Engineer: How does a small protein grip a patch made largely of leucine, valine and methionine side chains, bordered by loops with polar groups? That is the problem at this site on a bacterial aspartate/homoserine dehydrogenase NAD-binding domain-containing protein.

The target sequence is: MPNDLFRVAVVGAGETGTPLLRKLLAAPFVELLGVADLDAEAPGMRLASHRGVKTTTDFQELARLGEQLDVLIDVTGVPAVRESLRKAMQETGNHHTVIVHEMVVQLMLSLLNGELVRLKHDTQDY

The starting design, a 64-residue minibinder, is: SLQDLIRELFDKLKNDTATLDETRRMARRILKAAGDSSSFFRDVMVMIALVKRQFQYEADLAAQ

Analyst: All structures and binding changes here are computed, with no measurement to confirm them. Each candidate makes one substitution in the best design so far and is compared with it.

Engineer: Phe55, in the binder's third helix, rests against the target's Leu112. Does F55V favour or disfavour binding?

Analyst: It is predicted to disfavour binding strongly. No reliable bound arrangement emerges, so there are no new contacts to read. Valine may be too short to cover Leu112. Phe55 stays.

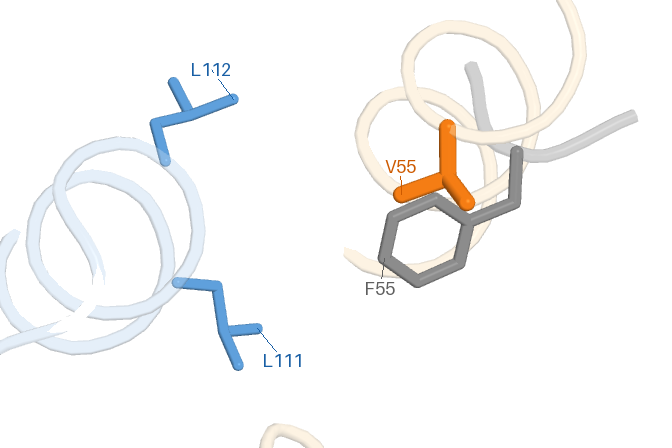
F55V, with the old side chain in gray, the new one in orange, and target residues Leu111 and Leu112 in blue. Only one of the repeated predictions is pictured each time, with dashes for its possible hydrogen bonds; the text counts only contacts that most of the models share.

Engineer: Say that same ring beside Leu112 takes a hydroxyl, through F55Y. Gain, loss, or no real change?

Analyst: A predicted loss. Tyr55 hydrogen-bonds to the backbone of target Leu111 but gives up the Leu112 packing, and binder Phe10 loses touch with target Leu112 and Asn113. The bond apparently fails to repay the lost packing.

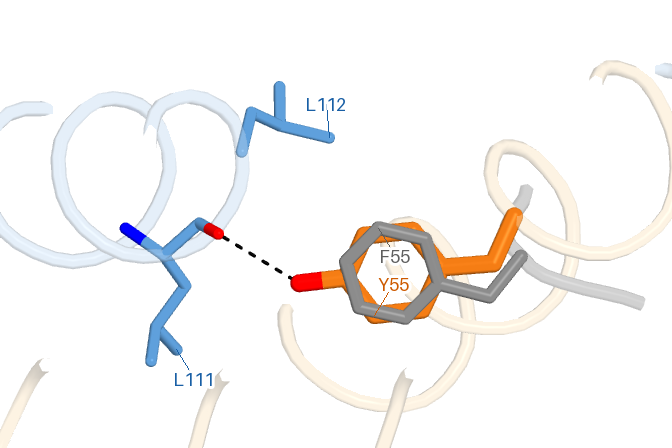
F55Y beside target residues Leu111 and Leu112.

Engineer: Ile6, in the binder's first helix, touches target Ser110, Leu111 and Glu115. Might I6L bind more poorly?

Analyst: Yes, much poorer binding is expected, with no dependable placement on the target. The two side chains are equally large, so the fit probably depends on where the chain branches.

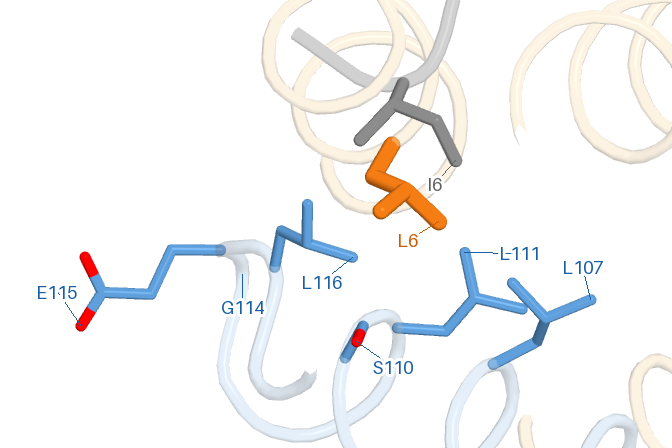
I6L among target residues including Ser110, Leu111 and Glu115.

Engineer: Ile30, in the binder's second helix, meets target Leu107. Comment on whether I30W favours or disfavours binding.

Analyst: It heavily disfavours binding in the prediction, and the complex is left uncertain. The broad indole ring may not fit the space that isoleucine fills.

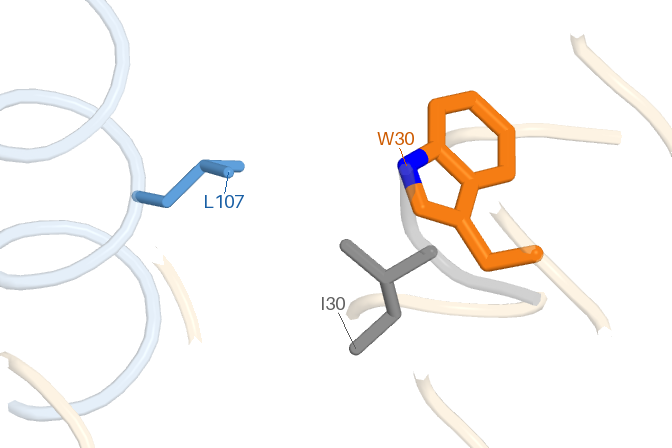
I30W overlaid on the earlier design's pose, with target Leu107.

Engineer: Suppose I30K puts lysine at that Leu107 contact. Gain, loss, or little change?

Analyst: A large computed loss, again without a trustworthy pose. Placing a charge against leucine probably costs lysine its water while offering no polar partner in return.

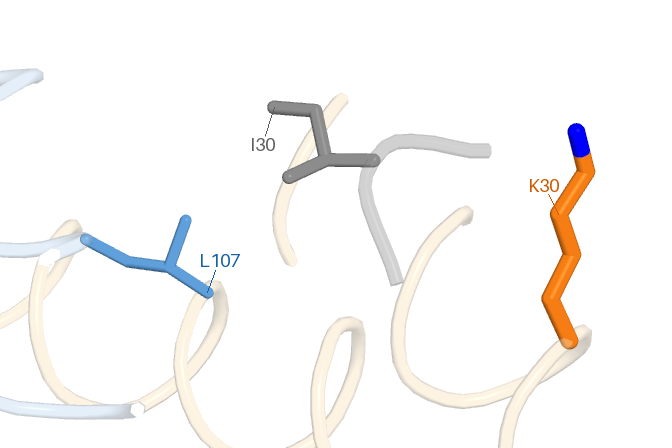
I30K overlaid on the earlier design's pose, with target Leu107.

Engineer: Arg53, in the binder's third helix, lies against target Asp4 and forms a salt bridge with it. Would R53L be expected to weaken binding?

Analyst: Yes, a sharp weakening is expected. No convincing complex emerges. Leucine has neither arginine's reach nor its polar tip, and either could matter here. The starting design is still the best so far.

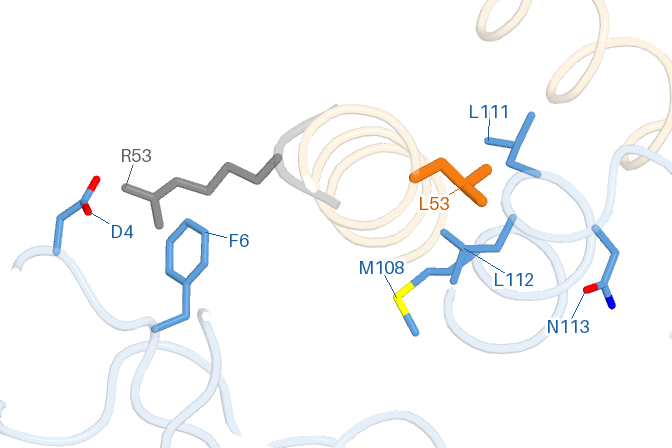
R53L overlaid on the earlier design's pose, with target residues including Asp4 and Phe6.

Engineer: Phe10, in the binder's first helix, lies against target Leu112, Asn113 and Gly114. Does F10H help or hinder binding?

Analyst: It is predicted to help. His10 keeps the Gly114 contact and hydrogen-bonds to the backbone of target Leu111 and Gly114, while binder Leu50 and Arg53 pick up target Phe29. Helix ends leave backbone groups unpaired, which plausibly suits a polar ring here. F10H is carried forward.

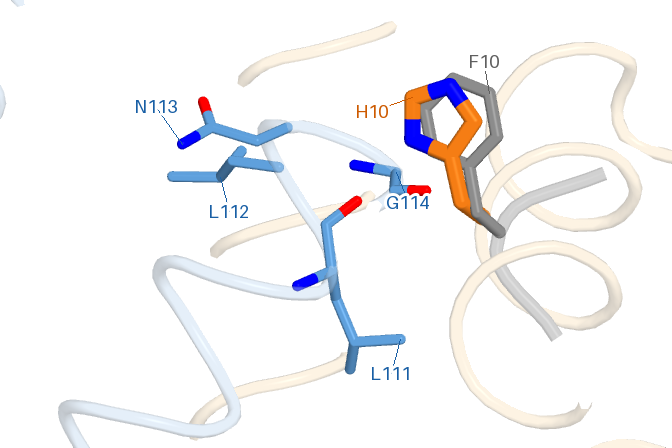
F10H beside target Leu111, Leu112, Asn113 and Gly114.

Engineer: Say H10I then replaces that histidine, with its bonds to Leu111 and Gly114. Gain, loss, or no real change?

Analyst: A steep predicted loss, with no clear binding geometry. Isoleucine's side chain cannot form hydrogen bonds, and its branched shape may also fit worse than a flat ring. His10 stays.

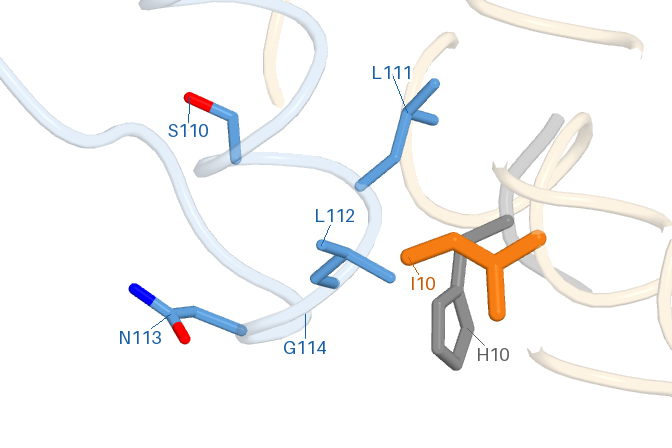
H10I beside the target stretch from Ser110 to Gly114.

Engineer: Binder Arg53 now leans on target Phe6 and Phe29. Might R53Q bind more poorly?

Analyst: Yes, poorer binding is expected. Gln53 keeps Phe29 but loses Phe6. Elsewhere, binder Ile6 parts from target Leu111, and binder Met47 from target Val100. As with leucine, the shorter side chain may not span this site.

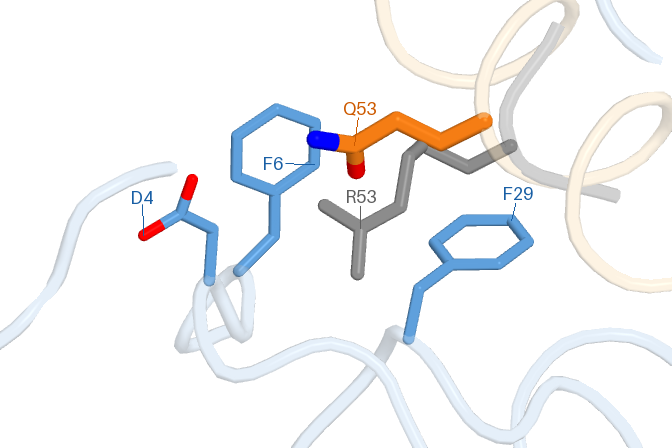
R53Q with target Asp4, Phe6 and Phe29.

Engineer: Met47, in the binder's third helix, sits among target Val100, Val104 and Met108. Is M47R favourable or unfavourable?

Analyst: Very unfavourable for modelled binding, and the binder cannot be placed with confidence. Burying a charged group among these nonpolar side chains is the likely cost.

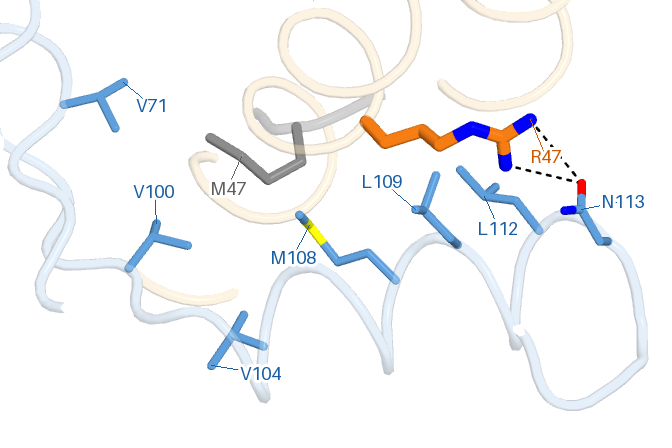
M47R with target residues including Val100, Val104 and Met108.

Engineer: Asp36, in a binder loop, touches target Met103. Does D36T bring a gain, a loss, or neither?

Analyst: A predicted loss. Thr36 only grazes Met103. The reduced contact may be responsible, or aspartate may better support the shape of the loop.

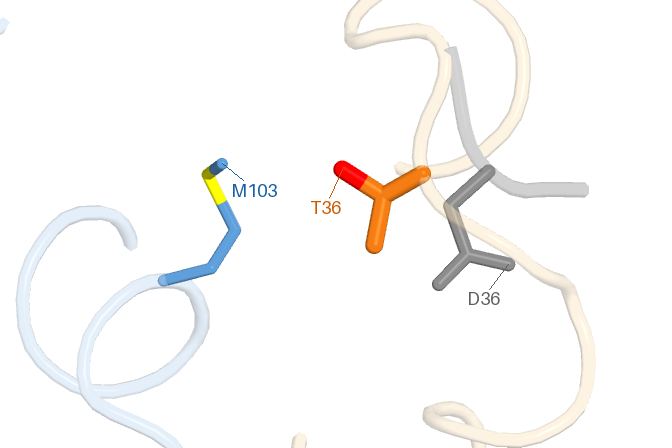
D36T beside target Met103.

Engineer: Tyr57, late in the binder's third helix, rests on target Pro28. Should we expect poorer binding from Y57V?

Analyst: Yes, it is predicted to bind less well. Val57 touches both Pro28 and its neighbour Phe29, so the contacts do not explain the decline. The best design so far still carries only F10H.

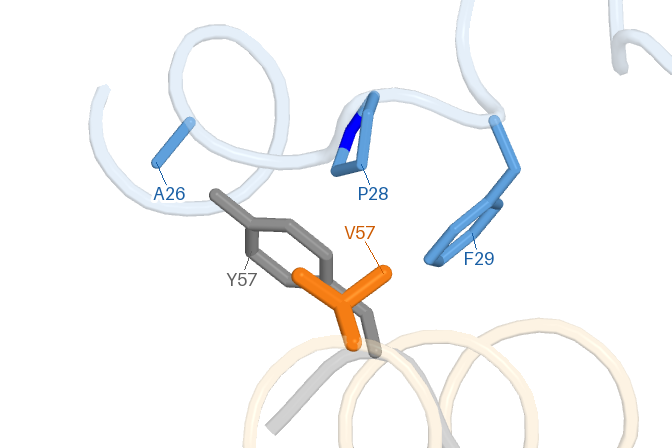
Y57V with target Ala26, Pro28 and Phe29.

Engineer: Val44, in the binder's third helix, contacts target Val104. Does V44F favour or disfavour binding?

Analyst: It strongly favours predicted binding. Phe44 keeps Val104 and reaches target Leu107 and Leu111. Binder Ala34 and Arg53 gain contact with target Leu107 and Asp4 respectively, though binder Ile6 loses target Leu116. The ring probably fills hydrophobic space that valine leaves empty along the target helix. V44F joins F10H.

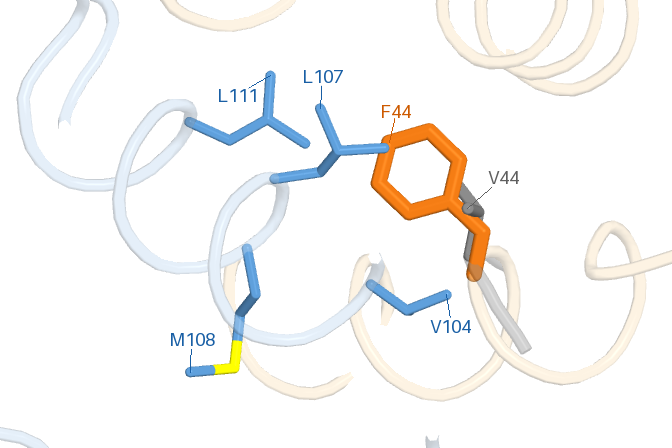
V44F with target Val104, Leu107, Met108 and Leu111.

Engineer: Take that Ala34, in the binder's second helix against target Leu107. With A34W, is it gain, loss, or no real change?

Analyst: A computed loss, although Trp34 retains Leu107 and adds target Met103. The contacts alone give no reason; perhaps the bulky ring is awkward to accommodate. Ala34 stays.

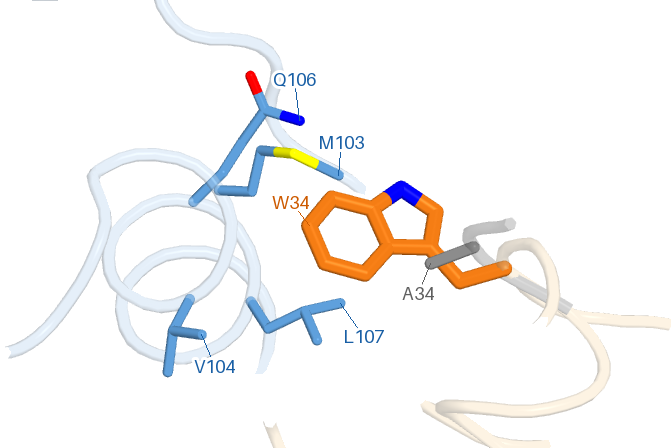
A34W with target Met103, Val104, Gln106 and Leu107.

Engineer: Binder His10 still touches target Gly114 and bonds to the backbone there and at Leu111. Might H10R bind more poorly?

Analyst: No; predicted binding is similar. Arg10 bonds to the backbone of target Leu111 and Leu112 and lies against Leu111 and Gly114. Binder Arg7 gains a salt bridge to target Glu115, while binder Ile6, Ala34 and Ile48 lose some packing. Arginine seems able to fill the same backbone-bonding role, but with no advantage, so His10 remains.

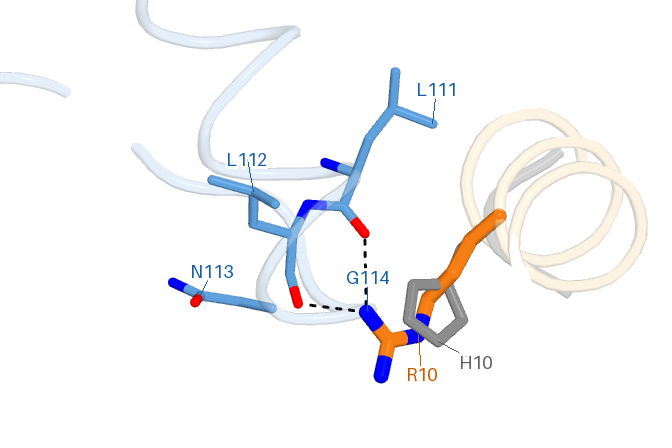
H10R beside target Leu111, Leu112, Asn113 and Gly114.

Engineer: Binder Phe55 still covers target Leu112. With F10H/V44F in place, does F55V favour or disfavour binding?

Analyst: It greatly disfavours predicted binding. Val55 hardly reaches Leu112, binder Arg53 loses its packing with target Asp4, and binder Tyr57 loses target Phe29. The gains elsewhere apparently cannot stand in for this ring.

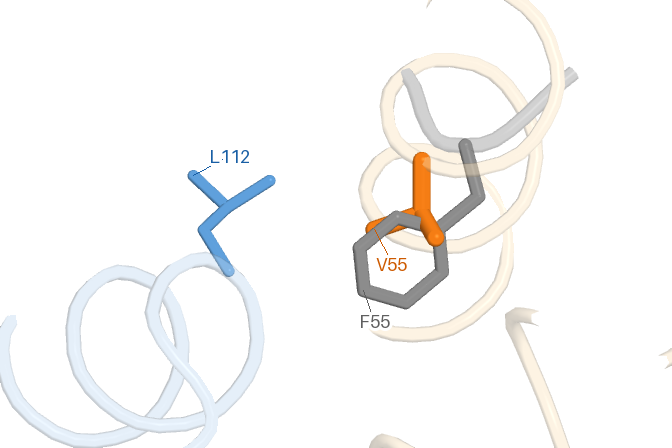
F55V beside target Leu112, with the earlier binder overlaid on the new pose.

Engineer: Asp43, in the binder's third helix, touches target Val98 and Val104. Say we introduce D43Q. Gain, loss, or no real change?

Analyst: A predicted gain. Gln43 nestles against target Val100 and Val104 and hydrogen-bonds to the backbone of target His101. Binder Val46 picks up target Val98, while binder Ile48 loses target Leu111. A longer, neutral side chain probably suits these valines better than a carboxylate and can reach the backbone too. D43Q is kept.

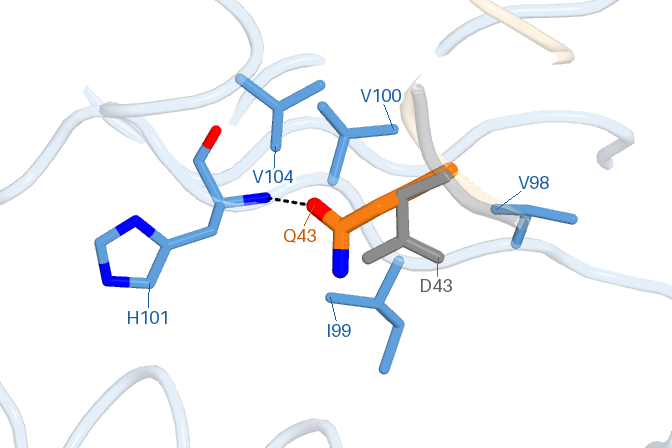
D43Q with target residues including Val98, Val100, His101 and Val104.

Engineer: Binder Met47 now contacts target Val71, Val100, Val104 and Met108. Might M47F be expected to bind more poorly?

Analyst: Yes, far poorer binding is expected. Phe47 keeps those partners and adds target Ile73 and Val105, and binder Gln43 gains a bond to the backbone of target Ile99. However, binder Val46, Ala49 and Val51 lose target Val98, Phe6 and Met108 respectively. A rigid ring may disturb the seating of the helix where flexible methionine adapts. Met47 stays.

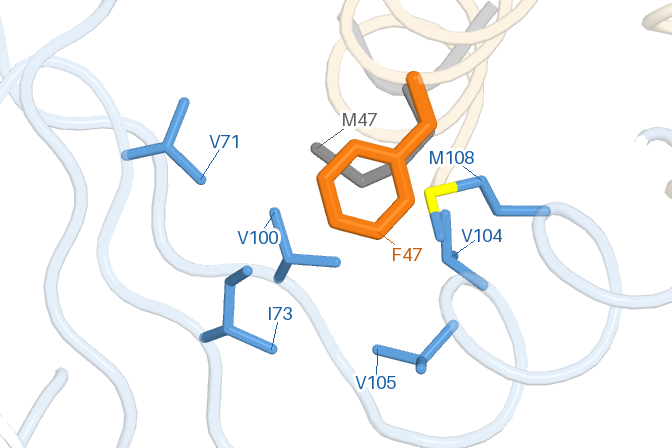
M47F among target Val71, Ile73, Val100, Val104, Val105 and Met108.

Engineer: Arg42, early in the binder's third helix, only brushes target His95, His96 and Val98. Does R42P favour or disfavour binding?

Analyst: It is predicted to do neither. Pro42 makes no consistent contact with the target. There is probably little to lose, and helices often tolerate proline better near their start. The substitution is not carried forward.

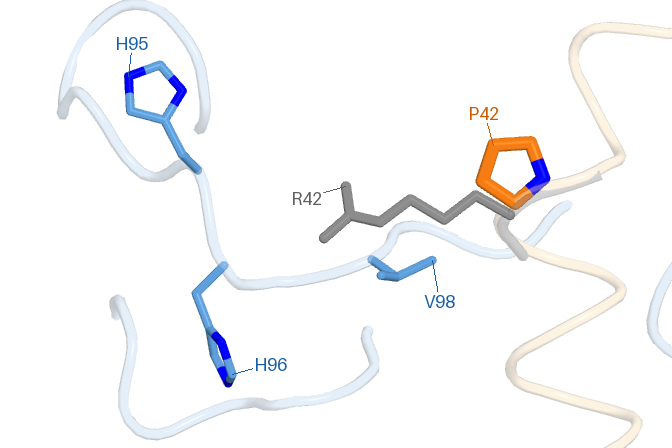
R42P with target His95, His96 and Val98.

Engineer: Which design comes out best overall?

Analyst: The one carrying F10H/D43Q/V44F. It is predicted to bind far better than the starting design, and its interface is modelled with confidence.

Its sequence is: SLQDLIRELHDKLKNDTATLDETRRMARRILKAAGDSSSFFRQFMVMIALVKRQFQYEADLAAQ

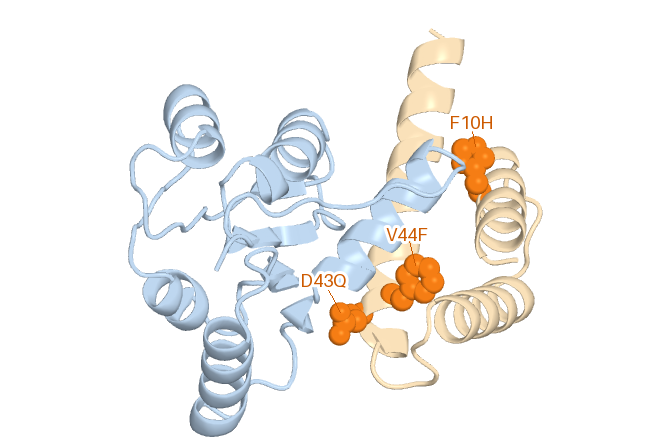
The whole final complex, with the target in pale blue, the binder in pale orange, and side chains that differ from the start as orange spheres.

Engineer: So what does this target want from a binder?

Analyst: The predictions favour a closely fitted hydrophobic face against the target helix that bears Val104, Leu107, Met108, Leu111 and Leu112. On the binder, that means phenylalanine at positions 44 and 55, flexible methionine at 47, and isoleucine at 6 and 30.

Around that face, they favour polar side chains that reach the target's backbone: histidine at binder position 10, where arginine does about as well, and glutamine at 43. Binder Arg53 spans target Phe6 and Phe29 and bonds to the backbone of target Asp4. Keeping the binder's Asp36 and Tyr57 is also favoured, for less clear reasons.

The predictions argue against positive charge at binder positions 30 and 47, tryptophan at 30 and 34, isoleucine at 10, shorter side chains at 53 and 55, and a hydroxyl on the ring at 55. Shape seems to matter as much as hydrophobicity: leucine is a poor replacement at 6, and phenylalanine, which greatly improves predicted binding at 44, greatly weakens it at 47.